# Redesigning a minibinder against a YgiT-type zinc finger protein

The target is the YgiT-type zinc finger domain protein from candidate division NC10.

Target sequence: MKCDICGKNSAKVRRLTQPVGRDSSSFLVRNVPVVSCLSCGESYLTAETLKELERMRLHWRELTKQEKVPVATFVGAA

Starting minibinder, the first baseline: SLSRMIERIIELAEEAIRAVDAGEDYSDAVADIQREVLKLKREDKKLSGETKYELKRRVDKLKDVFALSDEEVREVLIELLDIVERQQ

Predicted complex (target, then binder):
């Protein structure tokens, strides 16, 4: 597909898991489409994707289900 | 041209800030800003390395706009305006 940044026909959609929200209202969204260009190396989200993520953030209680996820905590100084 | 790209980003950032202040949907403006700043950073050899770095940091924050508060989005947009306006 065409890259909106460099104009070359070298972009593809990658499906990634993205954390959304903050603090106690944070959750994961699987299968988020991210446009990634093999030529220029940039990536971006479409407006449609951003709108859907915002909708999911606002309605997360209705849209999410609880799942078990392994969690690690970083230990050490920055 | 560099001037036209800068003017476009300024217009988009101001539109997004108005949407934030009005409690309106700013997703379209943010998506456009993301792309236009990446184009500016990449195609213009007249920008300093420091400017390109500052632009990249702010765009990276906007890629995670769904994890930012409205105030944080507004702040990033103001920072982008400051960077871009200094290039005029």
């Amino acid at each position: 597909m065409k890259c909106d940044i460099c104009g070359k026909n070298s972009a593809k959609v990658r499906r990634l898991t993205q954390p959304v929200g903050r603090d106690s209202s944070s959750f994961l969204v699987r299968n988020v489409p991210v446009v990634s260009c093999l030529s220029c190396g940039e990536s971006y989200l479409t407006a449609e994707t951003l709108k859907e993520l915002e909708r999911m953030r606002l309605h997360w209680r209705e849209l999410t289900k609880q799942e078990k996820v392994p969690v690690a905590t970083f230990v050490g100084a920055a | 041209s560099l001037s036209r790209m800068i003017e476009r980003i300024i217009e988009l950032a101001e539109e997004a800030i108005r949407a934030v202040d009005a409690g309106e949907d700013y997703s379209d403006a943010v998506a456009d800003i993301q792309r236009e700043v990446l184009k500016l950073k990449r195609e213009d050899k007249k920008l300093s390395g420091e400017t390109k770095y500052e632009l990249k940091r702010r765009v990276d924050k906007l890629k995670d706009v769904f994890a930012l508060s409205d105030e944080e989005v507004r702040e990033v947009l103001i920072e982008l305006l400051d960077i871009v306006e200094r290039q005029q």

Every structure here is a model, and every effect on binding is a calculated estimate rather than a laboratory result.

## Step 1: F66L, S69L, E72M

This step combines three binder mutations, F66L, S69L and E72M, and the trio is predicted to be harmful. The baseline stays as it is. In that baseline, Phe66 sits in a loop against the target's Gln18, Val20, Leu45 and Leu53. Ser69, in the same loop, only grazes the target's Arg22, while Glu72 in helix 4 forms a salt bridge with it. The variant gives no reliable placement on the target, so its new contacts can't be read. One plausible factor is charge: methionine cannot replace glutamate's salt bridge to Arg22.

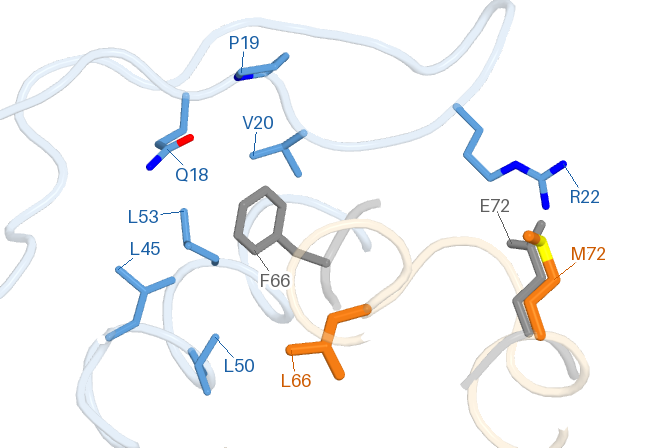
Close-up of F66L and E72M, laid onto the earlier design's pose, with the old side chains in gray, the new ones in orange and target residues including Arg22, Leu45 and Leu53 in blue. Dashes in these pictures mark polar contacts in a single prediction; the description keeps to bonds found in a majority of the models.

## Step 2: T51V, F66Y

The mutations T51V and F66Y together are expected to give a much stronger binder, and both are carried into the new baseline. Thr51, in helix 3, has no steady contact with the target, and neither does Val51. At loop position 66, phenylalanine's neighbors were Gln18, Val20, Leu45 and Leu53. Tyr66 instead packs against Leu50, Leu53, Glu54 and Arg57, and its backbone hydrogen-bonds with the backbone of the target's Gly21. Tyrosine is aromatic but more polar than phenylalanine, which may suit this mix of greasy and charged neighbors. Elsewhere, Glu72 loses its salt bridge with Arg22.

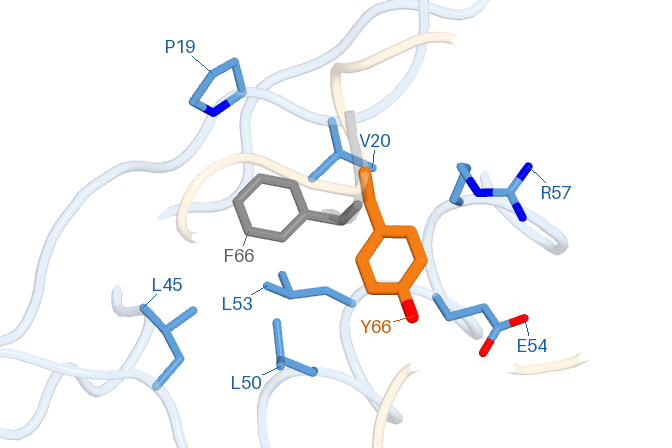
Close-up of F66Y beside the target's Leu50, Leu53, Glu54 and Arg57.

## Step 3: Y66F, R86A

Y66F returns the loop residue to phenylalanine, while R86A trims a helix 4 side chain. The pair is strongly disfavored by the calculation, and the baseline keeps Tyr66 and Arg86. Tyr66 holds the contacts gained in the previous step; Arg86 has no steady contact with the target. The variant does not settle into a dependable pose, so the contacts offer no explanation. The loss of tyrosine's hydroxyl group may matter, but R86A changes at the same time.

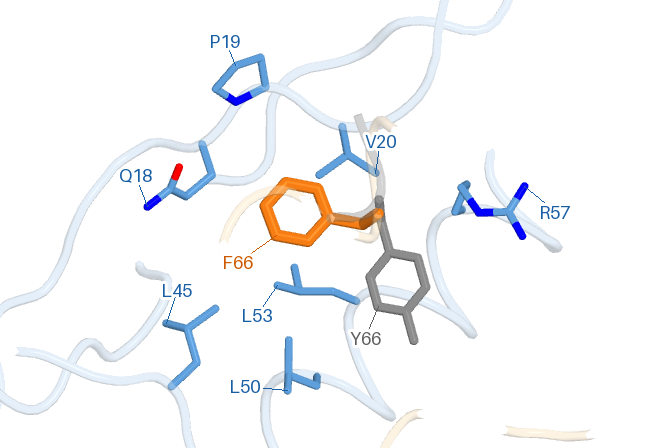
Close-up of Y66F near the target's Val20, Leu50, Leu53 and Arg57.

## Step 4: D25P, D64E, Y66N

With D25P, D64E and Y66N introduced together, the design is expected to be a far weaker binder and is not adopted. Asp25, in a loop, forms a salt bridge with the target's Lys51, although it also lies near the like-charged Glu54. Pro25 only brushes Glu54. In helix 3, Asp64 rests against Pro19, a contact Glu64 does not keep. Asn66 retains the backbone bond with Gly21 and its side chain hydrogen-bonds to the backbone of Leu50, but it touches only Leu53 and Glu54. Asparagine's smaller, non-aromatic side chain probably covers this surface less well.

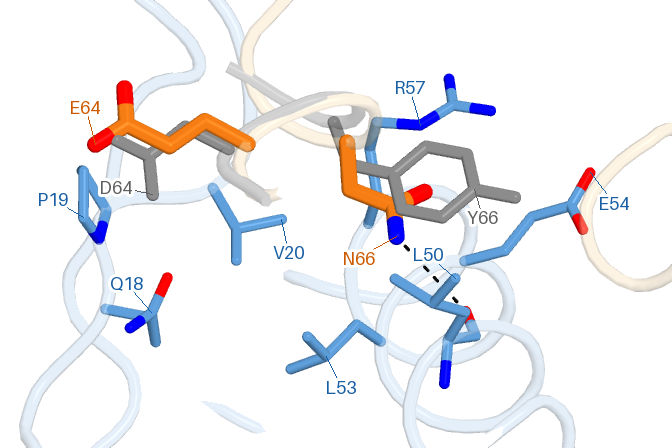
Close-up of Y66N and D64E with the target's Pro19, Leu50, Leu53, Glu54 and Arg57.

## Step 5: S27R, S69D

S27R and S69D, taken together, underperform badly in silico, so both serines stay in the baseline. Ser27 lies in helix 2 against the target's Leu50 and Lys51, and Ser69 lies in a loop against Arg22. No trustworthy pose emerges for the variant. Arginine at position 27 would bring both bulk and a positive charge close to Lys51, a likely source of trouble. Asp69 would at least have the opposite charge to Arg22, but its own effect cannot be separated.

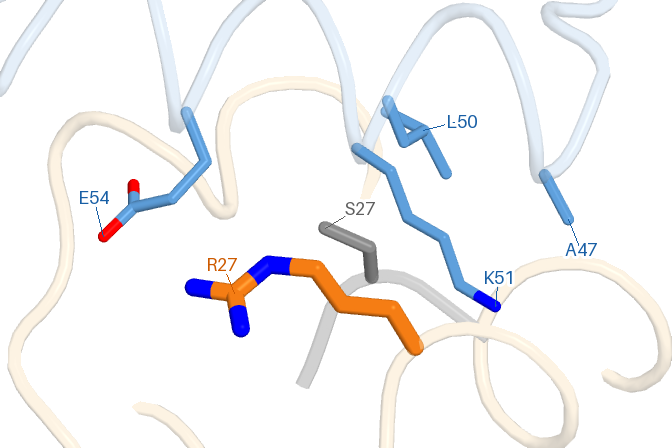
Close-up of S27R near the target's Ala47, Leu50, Lys51 and Glu54.

## Step 6: D64F, D70P

The mutations D64F and D70P are predicted to be helpful as a pair, and the baseline now carries both. In helix 3, Asp64 touches only the target's Pro19; Phe64 reaches both Gln18 and Pro19. Phenylalanine's larger nonpolar surface may account for some of the gain, even though the binder's Ala67 gives up its own contact with Pro19. Position 70, in helix 4, has no steady target contact before or after, so the interface does not show what D70P contributes.

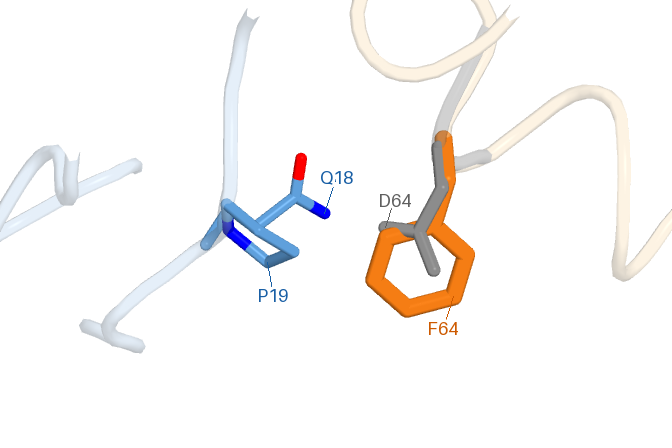
Close-up of D64F against the target's Gln18 and Pro19.

## Step 7: K63T, E72Y

K63T and E72Y make a combination that is expected to bind much more weakly, and the baseline is unchanged. Lys63, in helix 3, is a busy residue: its side chain hydrogen-bonds to Ser43, including that residue's backbone, and packs on Leu45, while its own backbone bonds to Gln18. Thr63 is left with packing on Leu50. Threonine is shorter and uncharged, so it probably cannot span the same distance. In helix 4, Tyr72 still packs on the target's Arg22 but gives up Glu72's salt bridge. Helix 2 also suffers, as Asp28 and Arg35 lose their salt bridges with Lys51 and Asp4.

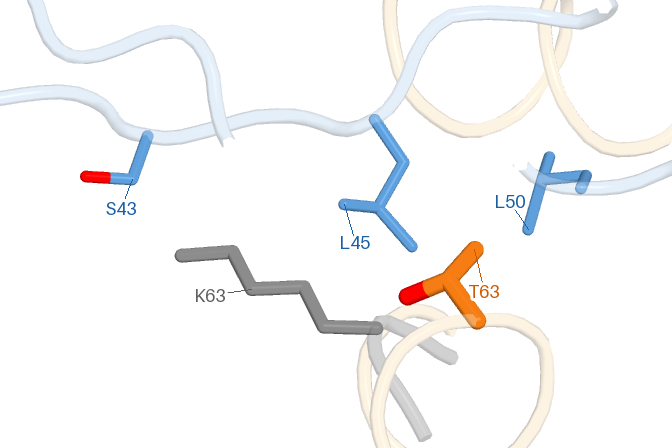
Close-up of K63T with the target's Ser43, Leu45 and Leu50.

## Step 8: Y26I, Q34M, F64G

Y26I, Q34M and F64G are tried together, and the resulting design outperforms its predecessor in silico. All three mutations enter the baseline. Position 26, in a loop, makes no steady target contact with either residue. In helix 2, Gln34 packs on Tyr44 and hydrogen-bonds to the backbone of Leu45; Met34 drops both and packs on the Leu45 side instead. A nonpolar side chain is a natural partner for leucine, which may help. Gly64 barely meets Gln18, so most of Phe64's packing disappears without sinking the design. Ser27 gains hydrogen bonds to the backbone of Leu50 and Lys51, while Arg35 loses its salt bridge with Asp4.

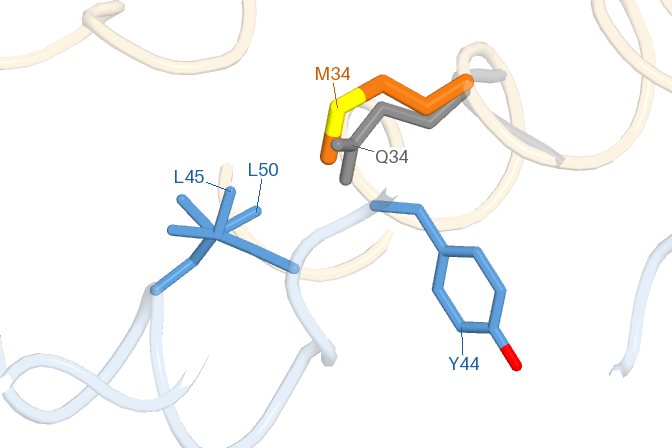
Close-up of Q34M near the target's Tyr44, Leu45 and Leu50.

## Step 9: S27Q, L38I, K63R

The triple change S27Q, L38I and K63R is predicted to be very harmful, and none of it is kept. Ser27 now both packs on and hydrogen-bonds to the stretch at Leu50 and Lys51. Leu38, also in helix 2, covers the target's Ile5 and Glu42, and Lys63 holds its network around Gln18, Ser43 and Leu45. The model finds no convincing arrangement for the variant. Glutamine's extra length may crowd the site that small Ser27 occupies, but three changes at once leave the blame unassigned.

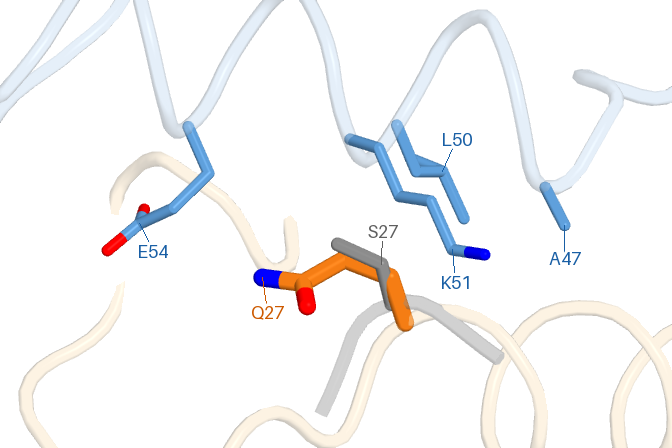
Close-up of S27Q near the target's Ala47, Leu50, Lys51 and Glu54.

## Step 10: S27T, K41M

S27T and K41M are heavily disfavored by the calculation as a pair, leaving the baseline intact. Threonine keeps serine's hydroxyl at position 27 and adds only a methyl group. Lys41, in helix 2, forms a salt bridge with the target's Glu42. Methionine has no charge with which to form that bridge, a reasonable partial explanation. The predicted pose is again too uncertain to show which mutation matters more.

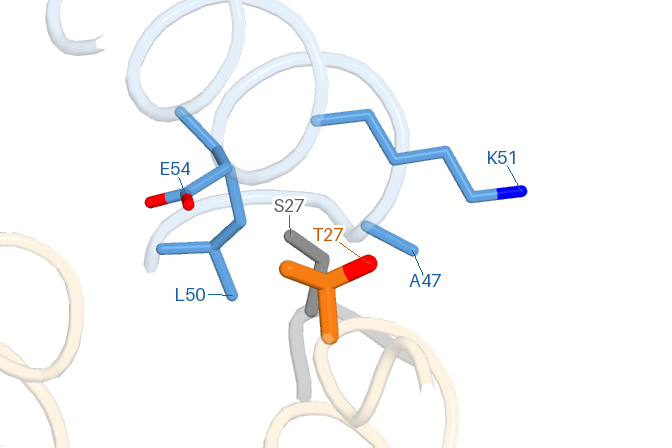
Close-up of S27T near the target's Ala47, Leu50, Lys51 and Glu54.

## Step 11: R35Y, A67S

With R35Y in helix 2 and A67S in a loop, the design is expected to be a much weaker binder; Arg35 and Ala67 remain. Tyr35 packs on the same target residues as Arg35: Asp4, Ile5 and Tyr44. Ser67 even adds a side-chain hydrogen bond to the backbone of Gly21. The losses lie elsewhere: Ser27's bond to the backbone of Leu50, Met34's packing on Leu45 and one of Lys63's bonds to Ser43. Removing arginine's positive charge beside Asp4 may also cost something.

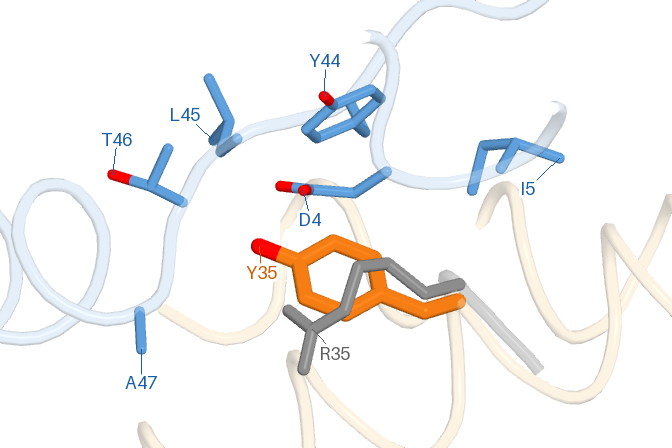
Close-up of R35Y with the target's Asp4, Ile5 and Tyr44.

## Step 12: G49P, Y66F

G49P and Y66F together underperform the baseline in silico, and neither is carried forward. Gly49, in helix 3, has no steady contact with the target, and Pro49 has none either. Phe66 keeps every contact listed for Tyr66: the backbone bond with Gly21 and the packing on Leu50, Leu53, Glu54 and Arg57. The contacts therefore do not explain the drop. It could come from the missing hydroxyl, from proline's rigidity, or from both.

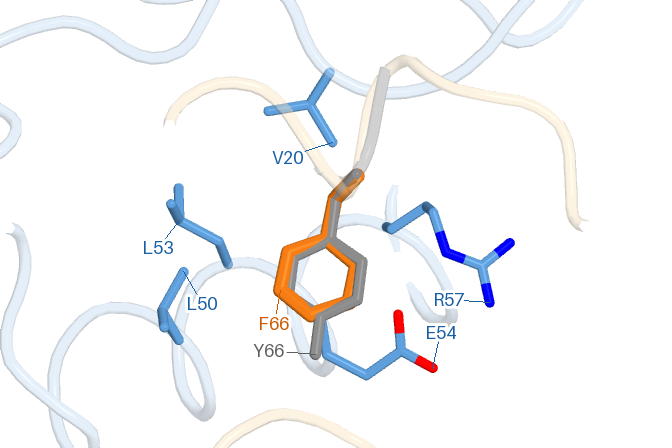
Close-up of Y66F with the target's Leu50, Leu53, Glu54 and Arg57.

## Step 13: K39R, K63R, Y66S

K39R, K63R and Y66S form a set that is predicted to be harmful, so the baseline stands. In helix 2, Arg39 keeps Lys39's packing on the target's Ile5 and adds a hydrogen bond to the backbone of Asp4. Arg63 keeps only the packing on Leu45, losing the bonds to Gln18 and Ser43. Ser66 preserves the backbone bond with Gly21 but packs only on Val20 and Leu53. Serine is too small to replace tyrosine's broad contact, which probably contributes. A new salt bridge between the binder's Lys56 and Glu42 does not make up the difference.

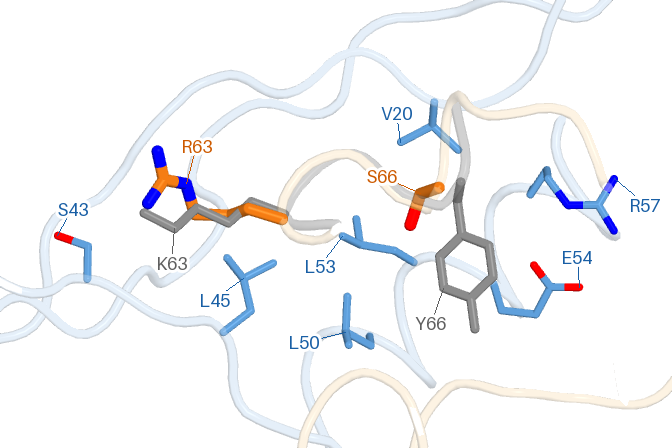
Close-up of Y66S and K63R with the target's Ser43, Leu45, Leu50, Leu53 and Arg57.

## Step 14: R35E, K41S

The helix 2 mutations R35E and K41S are expected to weaken binding greatly, and the baseline keeps both original residues. Arg35 packs on Asp4, Ile5 and Tyr44, while Lys41 pairs with Glu42. Glu35 would place a negative charge near Asp4, where repulsion is likely. Ser41 cannot form the salt bridge. No dependable pose is available to weigh the two effects.

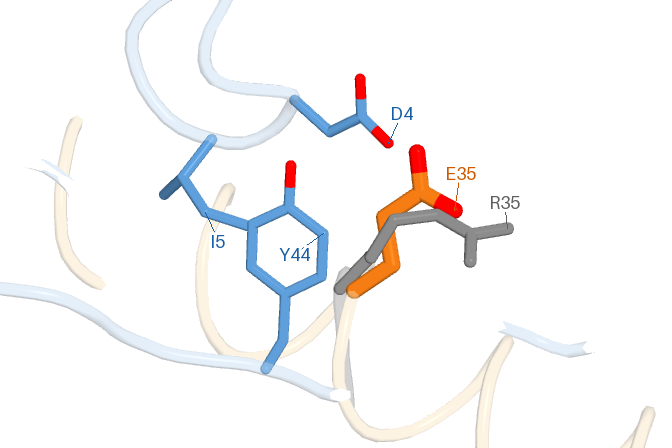
Close-up of R35E, laid onto the earlier design's pose, near the target's Asp4, Ile5 and Tyr44.

## Step 15: D28L, A31M, L38E

D28L, A31M and L38E all fall in helix 2, and together they are strongly disfavored by the calculation. The baseline does not change. Asp28 forms a salt bridge with the target's Lys51, Ala31 nestles against Ala47, and Leu38 covers Ile5 and Glu42. The variant's placement is unreliable. Glu38 would set a negative charge beside Glu42, one likely problem among three simultaneous changes.

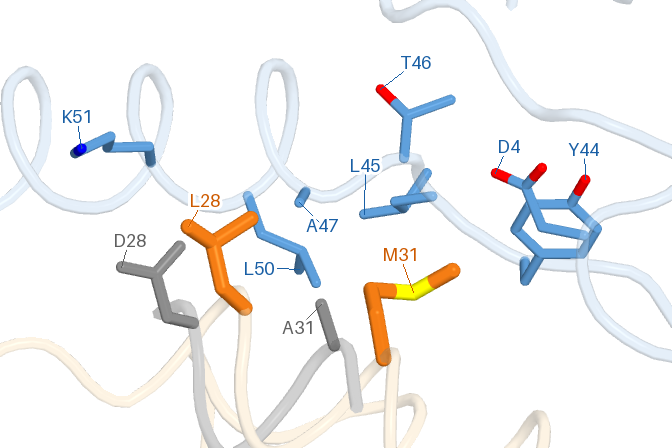
Close-up of A31M and D28L near the target's Ala47, Leu50 and Lys51.

## Step 16: M34S, L38R

M34S and L38R, again in helix 2, are predicted to be very harmful together, and the baseline is retained. Met34 packs on the target's Leu45, and Leu38 on Ile5 and Glu42. Both mutations replace a nonpolar side chain with a polar one next to nonpolar target residues, which may weaken the packing. The model offers no firm pose to confirm this.

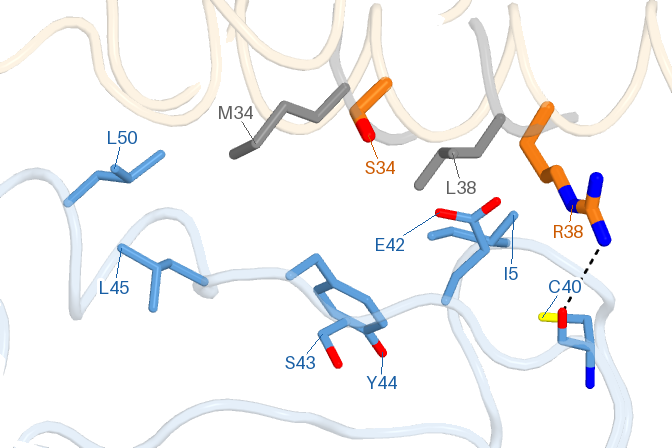
Close-up of L38R and M34S near the target's Ile5, Glu42 and Leu45.

## The resulting design

The best design is the baseline set in step 8, which carries T51V, F66Y, D70P, Y26I, Q34M and D64G relative to the start. It is expected to be a far stronger binder than the starting design.

Final sequence: SLSRMIERIIELAEEAIRAVDAGEDISDAVADIMREVLKLKREDKKLSGEVKYELKRRVDKLKGVYALSPEEVREVLIELLDIVERQQ

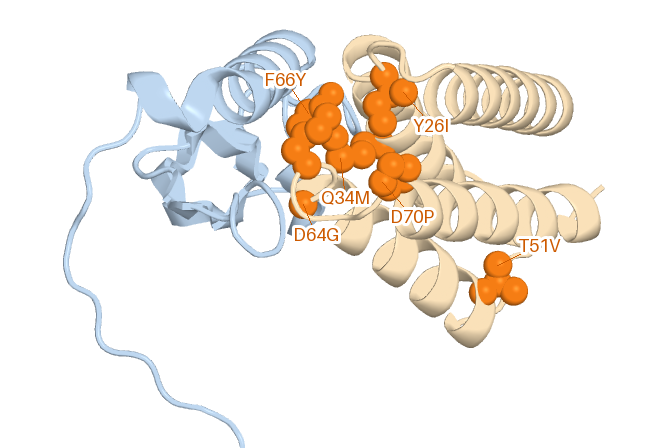
The whole final complex, with the target in pale blue, the binder in pale orange and the side chains that differ from the start as orange spheres.

## What this target wants from a binder

The predictions favor a broad aromatic residue at loop position 66, facing Leu50, Leu53, Glu54 and Arg57. Tyrosine is in the best design, and every set containing Phe, Leu, Asn or Ser there falls behind, though always with other mutations present.

Along helix 2, the calculations favor a small serine at position 27, by Leu50 and Lys51; sets with Arg, Gln or Thr all fare much worse. Nonpolar residues look suitable at 34, facing Leu45, and at 38, facing Ile5, where even isoleucine appears only in a failing set. Positive charge seems worth keeping at 35, near Asp4, and at 41, opposite Glu42. Asp28 complements Lys51, and small Ala31 fits beside Ala47, but each is tested only once, in the same set.

In helix 3, Lys63 appears valuable for its bonds to Ser43; sets with Thr or Arg there do worse. Position 64 is more forgiving, since both Phe and then Gly arrive in improved designs.

What to avoid, on this evidence, is bulk at 27, negative charge near Asp4 or Glu42, and small replacements for Tyr66. Because the mutations were tested in groups, these remain predicted tendencies, not proven rules.